Stepwise mutation of a nanobody against a DUF1653 domain-containing protein from Octadecabacter

The target is a DUF1653 domain-containing protein from Octadecabacter, and the chain shown may be only one domain of it: MSKLAALWRILIGESSSAPWAATHRHRKGGLYRVIGPAILEADRSSVVIYDDAEGTVWVRSKAEFYDGRFTPL
The binder is a nanobody of 124 residues, which began with this sequence: QVQLVESGGGLVQPGGSLRLSCAASGFISDIIIMAWFRQAPGKEREGVSWLDLRSGETTYVDSVKDRFTISRHNANNTVYLQMNMLKPEDTAIYYCAAMEINRLPTAIAIKLYWGQGTQVTVSS

Backbone model:
């Protein structure tokens, strides 16, 4: 619980005053903003945390995020 | 999708009590946390309390600890915030929020849902 509460504060508190702006485009056309890297505690894997304009936060392995399916803007 | 509707706000004197309600509807099976946030005029929205729907564990920000209690009704999808010993600095719009987590084959999707808010004003 407390780790998830801290995640909520970080994800929503830091960007409340700035408009959402994409940093990457997926090869299928969707626009996404990279929030940052992270390590999953369960298996110590490297991931990228990113979101879209609709407010969904995504978590994907770092290897898959940087395999060419996302292009920096 | 998920809809959240808050109720129970109002005007109350310092030292008074209010109970906020948040009714959740829609496709709620993947909601794992429900929470209360608040936003005072000219300030950023801040967390107040969180309820883990799977474990029942509760968390509070220090400024409301021992005064506020988050809970849920056993038979429905309603979460409450009991606010006691209210102070003028508790004046804010209070928002209900929910976190949905879906594990997909290639990614984890986290979606936050927000209610429209209910005004709480603590003034003499």
């Amino acid at each position: 619980m407390s780790k998830l509460a801290a995640l909520w504060r970080i994800l929503i508190g830091e960007s409340s005053s700035a408009p959402w702006a994409a940093t990457h485009r997926h090869r299928k056309g969707g626009l996404y903003r990279v929030i940052g890297p992270a390590i999953l505690e369960a298996d110590r894997s490297s991931v990228v945390i990113y979101d879209d304009a609709e407010g969904t936060v995504w978590v994907r392995s770092k290897a898959e995020f940087y395999d060419g399916r996302f292009t920096p803007l | 999708q998920v809809q959240l509707v808050e109720s129970g706000g109002g005007l109350v004197q310092p030292g008074g009590s209010l109970r906020l309600s948040c009714a959740a509807s829609g496709f709620i099976s993947d909601i794992i946390i429900m929470a209360w946030f608040r936003q005072a005029p000219g300030k950023e929205r801040e967390g107040v309390s969180w309820l883990d729907l799977r474990s029942g564990e509760t968390t509070y920000v220090d400024s409301v600890k021992d005064r506020f209690t988050i809970s849920r009704h056993n038979a429905n999808n309603t979460v409450y915030l009991q606010m006691n010993m209210l102070k003028p600095e508790d004046t804010a719009i209070y928002y209900c929020a929910a976190m949905e987590i879906n594990r997909l084959p290639t990614a984890i999707a986290i979606k936050l849902y927000w209610g429209q808010g209910t005004q709480v004003t603590v003034s003499s």

Both chains are numbered sequentially from the first residue shown, so the nanobody positions do not follow an antibody numbering scheme. The structures and the outcomes are computed: "stronger" and "weaker" here reflect modelled interfaces, not measured affinities.

The site on the target has two faces. One is a helix presenting Leu4, Ala5, Trp8 and Ile12, a largely greasy surface centred on the Trp8 ring. The other is a strand running through Val57, Trp58, Val59 and Arg60. In the starting model, the binder's CDR1 residues Ile33 and Ala35, CDR2 residue Trp50, framework residue Phe37 and CDR3 residues Ala97, Met99 and Leu112 all lay against the helix. Further along CDR3, Ile108 and Ile110 made backbone-to-backbone hydrogen bonds with target Val59 and Val57, so the loop ran alongside the target strand. Ala107 and Ala109 sat in the same stretch, against Arg60 and Trp58. Each step below was made on the baseline, meaning the best design up to that point, and a mutation was kept only if it improved on it.

The first step was L112E, near the end of CDR3. It is expected to be a much weaker binder, so the baseline stayed as it was. Leu112 had rested against target Trp8. With glutamate there, the model gave no reliable placement of the side chain, so its new contacts cannot be read. A likely reason for the loss is that a negative charge suits a greasy surface badly.

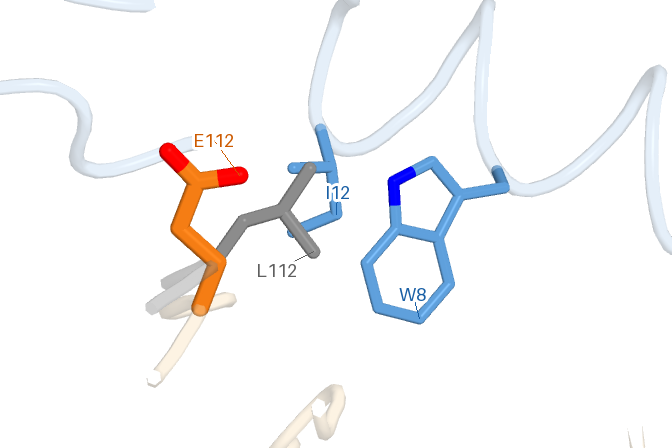
L112E, with the old side chain in gray, the new one in orange and target residues Trp8 and Ile12 in blue. Only one of the repeated predictions is pictured each time, with dashes for its possible hydrogen bonds; the description keeps to bonds found in a majority of the models.

Next came A109F, in the part of CDR3 that runs along the target strand. A large predicted loss followed, and the mutation was dropped. Ala109 had made a small contact with target Trp58. The position of the phenylalanine could not be modelled with confidence. The much larger ring probably had too little room in a place that alanine had filled.

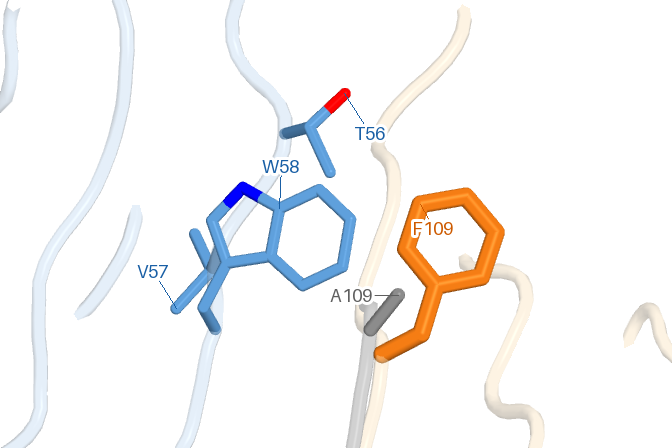
A109F beside target residues Thr56, Val57 and Trp58.

The third step returned to position 112 with L112I. Predicted binding was essentially unchanged, and leucine was retained. The isoleucine kept the contact with target Trp8 and added one with Leu11, while Trp50, Thr59 and Met99 of the binder each picked up a contact on the helix side. Those additions brought no predicted benefit. The two side chains are alike in size and greasiness, which may be why the swap made so little difference.

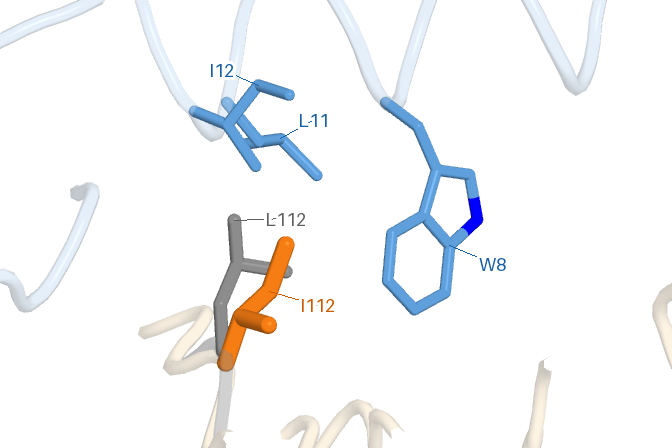
L112I beside target residues Trp8, Leu11 and Ile12.

In the following step, A109W, position 109 received the largest natural side chain. The mutation is predicted to be severely harmful, and the baseline was not changed. The alanine's contact with target Trp58 was again replaced by a side chain with no dependable position. Excess bulk is the simplest inference here, as it was for phenylalanine.

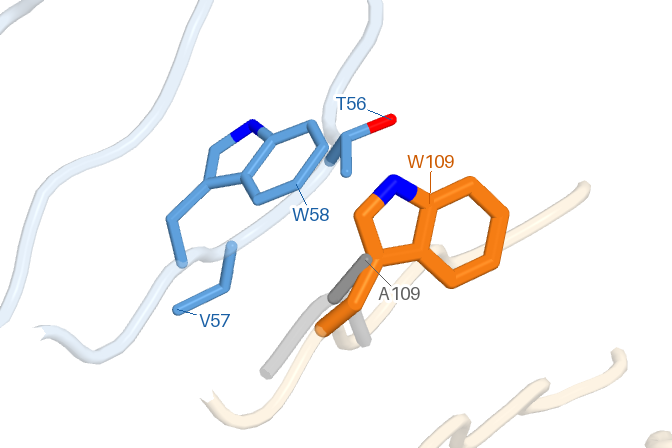
A109W beside target residues Thr56, Val57 and Trp58.

A107I then changed the alanine that lay against target Arg60. It is predicted to be harmless but no improvement, so alanine stayed. The isoleucine kept the Arg60 contact and reached Trp58 as well. Around it, Thr106 gained a contact with target Glu64 and Ile108 one with Val59, while Leu104 lost its contact with Trp58. That exchange of contacts may partly explain the level result.

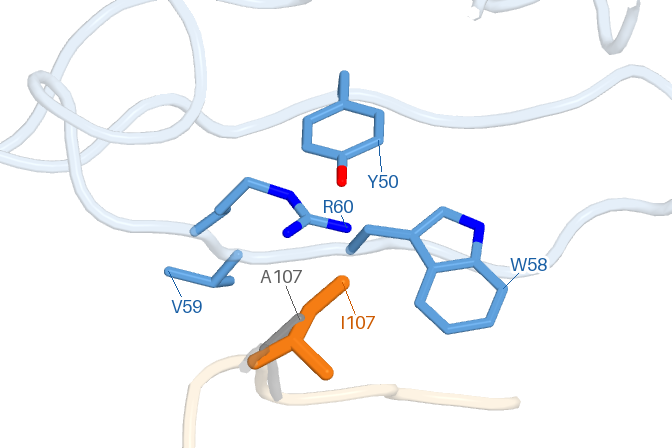
A107I beside target residues Tyr50, Trp58, Val59 and Arg60.

The same position was tried with an acid, A107D. Predicted binding is far weaker, and the change was discarded. An aspartate near target Arg60 might look attractive on charge alone, but the model did not settle on a trustworthy position for it, so no salt bridge can be claimed. The cost of burying a charge beside Trp58 may have outweighed any attraction.

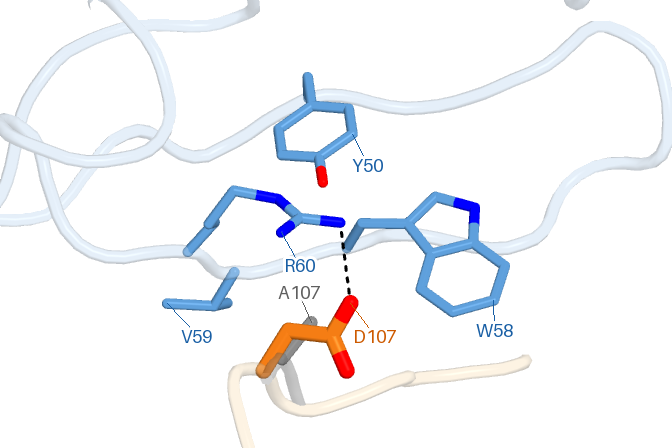
A107D beside target residues Tyr50, Trp58, Val59 and Arg60.

T59N moved to CDR2, at the edge of the interface. It is expected to leave affinity about where it was, and the threonine was kept. Both the threonine and the asparagine came only marginally close to target Ser2. Swapping one polar side chain for another where so little contact is made would be expected to matter little.

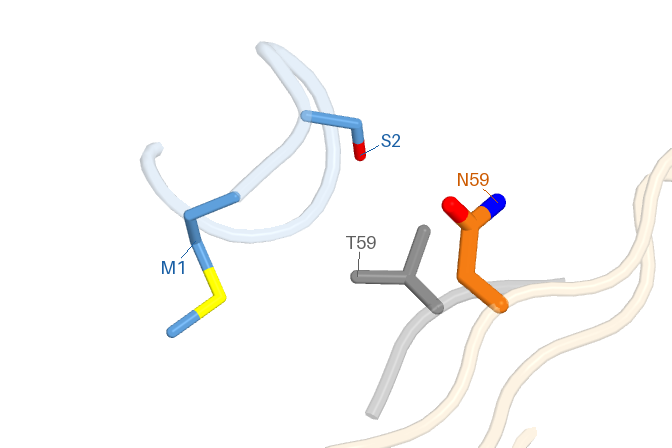
T59N beside target residues Met1 and Ser2.

L112F put an aromatic ring at position 112. The mutation is expected to enhance affinity, and it was carried forward, so the baseline now had Phe112. Where Leu112 had touched only target Trp8, the phenylalanine also met Leu11 and Ile12. The side-chain hydrogen bond from Lys111 to the backbone of target Glu54 was lost, yet the design still came out ahead. A broad, nonpolar ring probably covers this greasy patch better than leucine does.

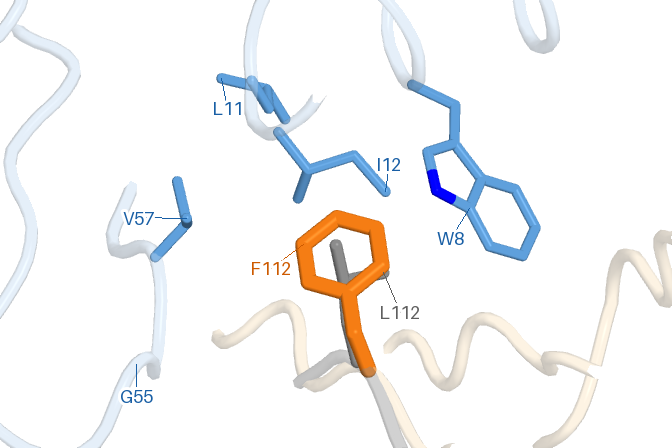
L112F beside target residues Trp8, Leu11, Ile12, Gly55 and Val57.

The next step was I32Y, in CDR1. It is predicted to be helpful, and Tyr32 joined Phe112 in the baseline. Ile32 had only grazed target Leu4, whereas the tyrosine made a firm contact with it. In the same model, CDR2 engaged the start of the target chain: Asp52 contacted and hydrogen-bonded to Ser2, and the side chain of Glu57 hydrogen-bonded to the Ser2 backbone. The larger aromatic side chain probably helps by covering more of Leu4, though the new CDR2 contacts may account for some of the gain.

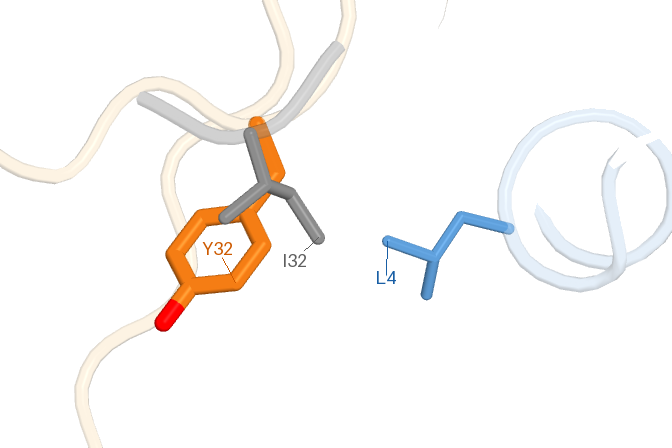
I32Y beside target residue Leu4.

A107V was then made on the design carrying Tyr32 and Phe112. It gave a further predicted gain, and Val107 was kept. The alanine had touched only target Arg60, and the valine touched Trp58 too. Leu104 gave up its own contact with Trp58, just as it had with isoleucine at 107. A modest increase in greasy surface next to Trp58 is a reasonable explanation. Isoleucine made the same two contacts without a gain, but it was tested on the starting design, so the two results are not directly comparable.

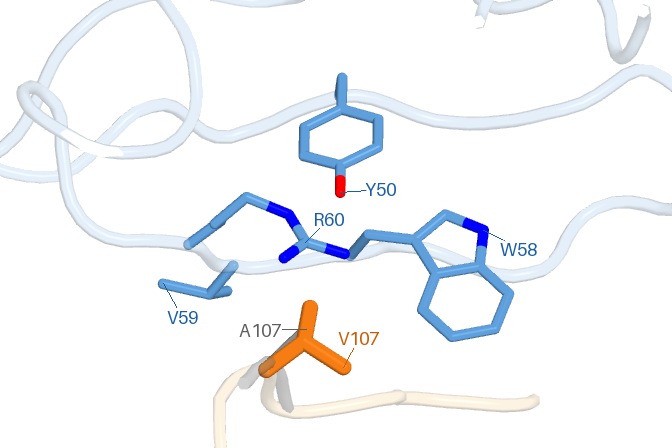
A107V beside target residues Tyr50, Trp58, Val59 and Arg60.

F112Y asked whether the ring at 112 could carry a hydroxyl group. It is expected to be a weaker binder than the baseline, so phenylalanine remained. The tyrosine still lay against target Trp8, Leu11 and Ile12, and the contacts at 112 itself therefore do not show a deficit. Elsewhere, Tyr32 lost its contact with Leu4 and Asp52 lost its contact and hydrogen bond with Ser2. The added polar group may be poorly suited to such a nonpolar surface.

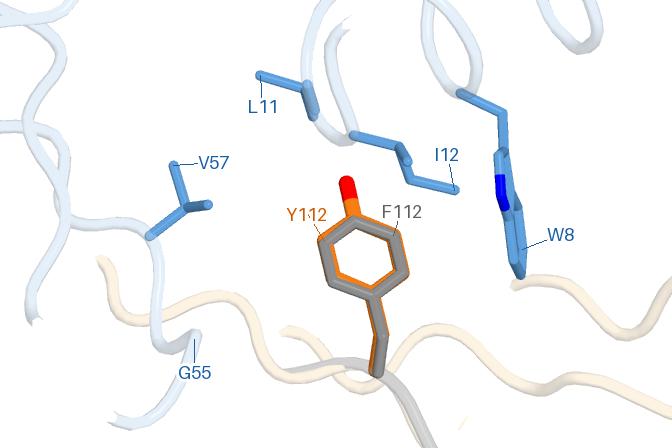
F112Y beside target residues Trp8, Leu11, Ile12, Gly55 and Val57.

I108H altered one of the CDR3 residues paired with the target strand. It is predicted to be very harmful, and the isoleucine stayed. The backbone hydrogen bonds with target Val59 survived, but the side chain's contact with Val59 did not. Asp52 also lost its hydrogen bond to Ser2, and Glu57 its interactions with Met1. Backbone pairing was evidently not enough by itself. Replacing a greasy side chain with a more polar one next to Val59 is the likely problem.

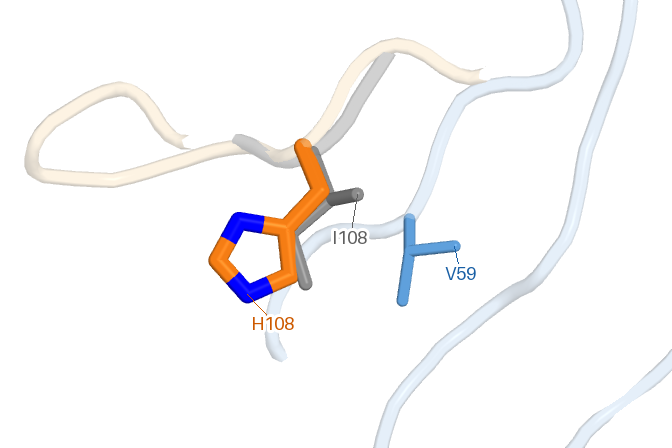
I108H beside target residue Val59.

T106S changed a CDR3 residue near the far end of the strand face. Predicted binding barely moved, and the threonine was left in place. Thr106 had rested against target Glu64, while the serine formed a hydrogen bond to Arg60 instead. One small polar side chain replaced another, and the exchanged contacts may roughly balance.

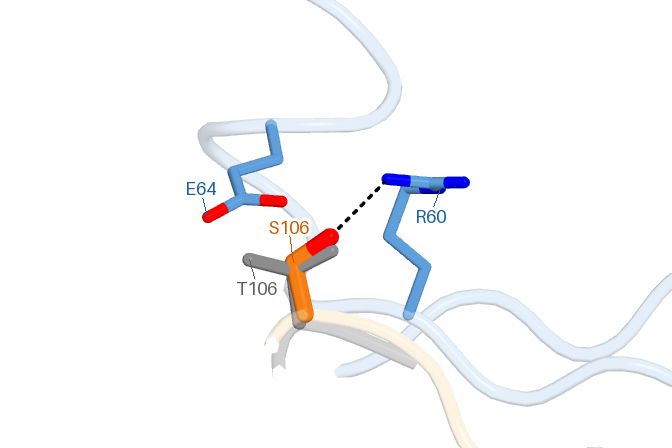
T106S beside target residues Arg60 and Glu64.

M99G removed a whole side chain from the part of CDR3 that faces the helix. The result was a large predicted loss, and the methionine was kept. Met99 had covered target Trp8, and the glycine made no lasting contact with the target. Ile33 also lost Leu4, Trp50 lost Arg9, and Asp52 lost its hydrogen bond to Ser2. Lys111 regained its side-chain hydrogen bond to the Glu54 backbone, which did not make up the difference. The loss of greasy bulk over Trp8 probably accounts for much of it.

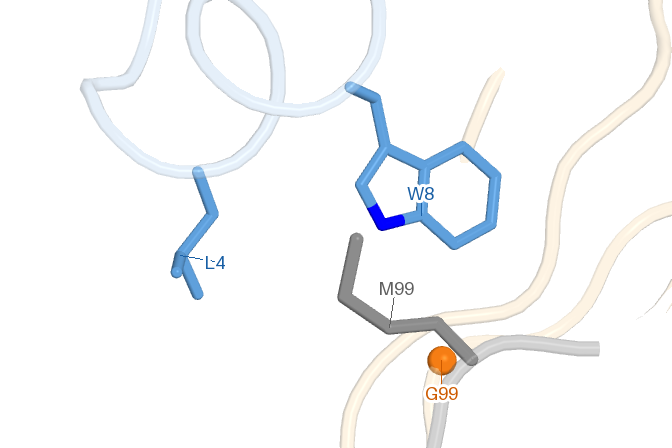
M99G beside target residues Leu4 and Trp8.

A109P tested a different kind of change at position 109. It is expected to reduce affinity greatly, and alanine was retained. As with the aromatic replacements, the modelled position of the new residue was too uncertain to interpret. Proline is not especially large, but it stiffens the backbone and has no backbone NH to offer. That could disturb a stretch whose neighbours, Ile108 and Ile110, both pair with the target strand.

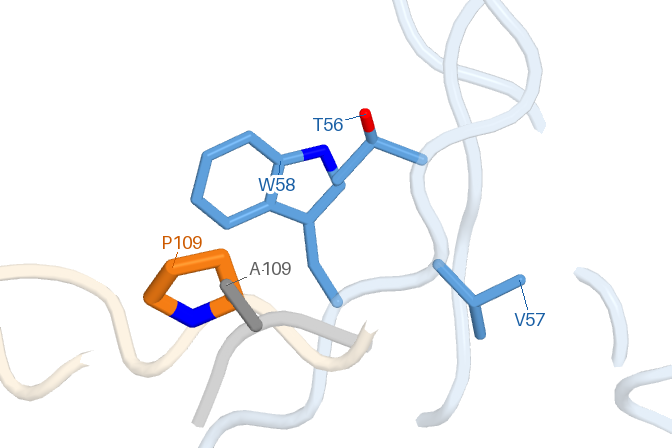
A109P beside target residues Thr56, Val57 and Trp58.

V107L replaced the newly installed valine with a slightly larger greasy residue. Predicted binding is weaker, so the valine stayed. Leucine touched the same two target residues, Trp58 and Arg60, and the listed contacts do not explain the drop. Its different shape may fit less well, but that is only a guess.

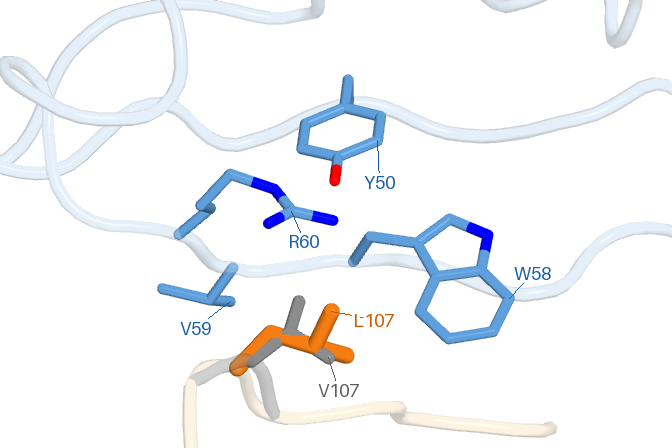
V107L beside target residues Tyr50, Trp58, Val59 and Arg60.

D52S tested the CDR2 aspartate that met the start of the target chain. The mutation is predicted to be harmful, and Asp52 was kept. The aspartate had contacted and hydrogen-bonded to target Ser2, and the serine did neither in any stable way. Tyr32 lost Leu4, and Glu57 lost its hydrogen bond to the Met1 backbone. Phe112 gained contacts with Ile12 and Val57, but these did not compensate. Serine is shorter and uncharged, so it is probably a poorer partner for Ser2.

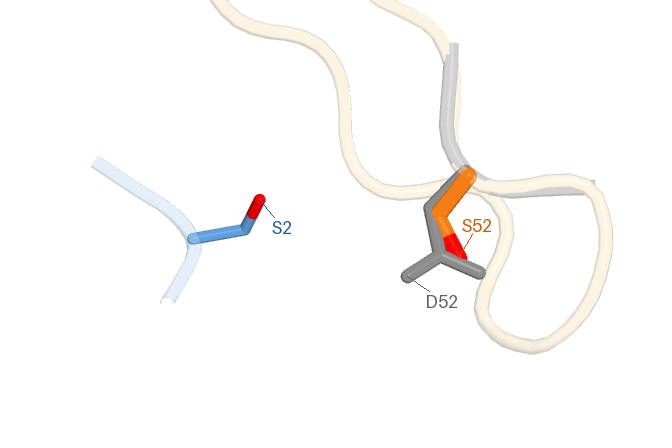
D52S beside target residue Ser2.

T106N came back to position 106 with a larger polar side chain. It is expected to bind about as well as the baseline, so nothing was changed. The asparagine kept the contact with target Glu64 that the threonine had made. Retaining both the polar character and this contact fits the flat result.

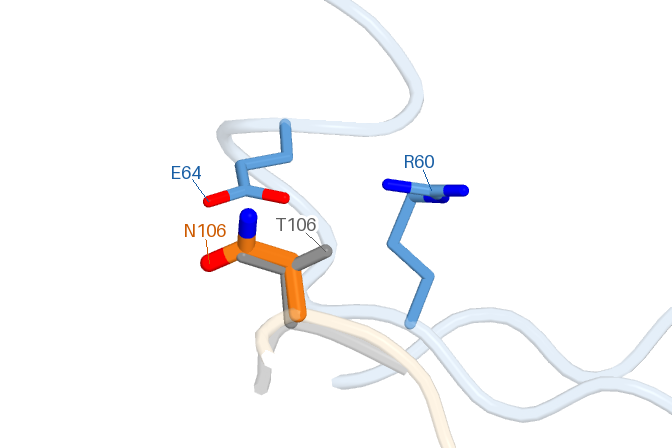
T106N beside target residues Arg60 and Glu64.

I33V trimmed a greasy CDR1 residue facing the helix. The predicted effect was negligible, and isoleucine remained. The valine still touched both target Leu4 and Trp8, the two residues Ile33 had covered. The side chains differ by a single carbon, so a near-equal result is unsurprising.

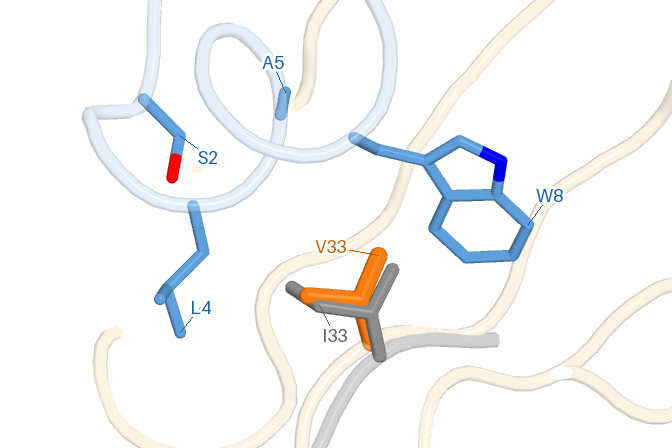
I33V beside target residues Ser2, Leu4, Ala5 and Trp8.

The best design overall is therefore the starting nanobody with I32Y, A107V and L112F, and it is predicted to be a far stronger binder than the start: QVQLVESGGGLVQPGGSLRLSCAASGFISDIYIMAWFRQAPGKEREGVSWLDLRSGETTYVDSVKDRFTISRHNANNTVYLQMNMLKPEDTAIYYCAAMEINRLPTVIAIKFYWGQGTQVTVSS

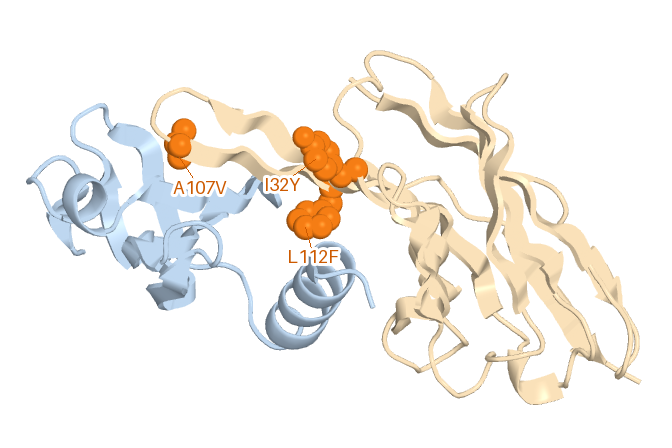
The whole final complex, with the target in pale blue, the binder in pale orange and the side chains that differ from the start as orange spheres.

What this target appears to want, as far as the predictions go, is a greasy cover over its helix and a close-fitting loop along its strand. Position 112 favors a nonpolar aromatic: phenylalanine improved on leucine, isoleucine only matched leucine, tyrosine fell behind phenylalanine, and glutamate was very poor. Position 99 needs a real side chain over target Trp8, since glycine there was costly. Position 33 accepts either isoleucine or valine. Position 32 favors tyrosine over isoleucine against Leu4, although contacts made elsewhere in that model may have contributed.

Along the strand, position 109 should stay small and flexible, because phenylalanine, tryptophan and proline were all predicted to be very harmful. Position 108 favors a greasy side chain in addition to its backbone pairing with Val59. At position 107 valine looks best, with leucine weaker and aspartate far worse, while isoleucine was only neutral in the starting design. At the start of the target chain, Asp52 is worth keeping for its contact with Ser2. Positions 106 and 59 tolerated the polar swaps tried and offered no predicted gain.

Trp50, Ala35, Phe37 and Ala97 also lie against Trp8, and Ile110 pairs with Val57, but none of these was mutated, so their importance is inferred from contacts alone. The predictions advise against charge or added polarity facing the helix, bulk or proline at 109, and loss of the side chain at 99. They also show that extra contacts do not guarantee a better design, as L112I and A107I both gained some without a predicted benefit.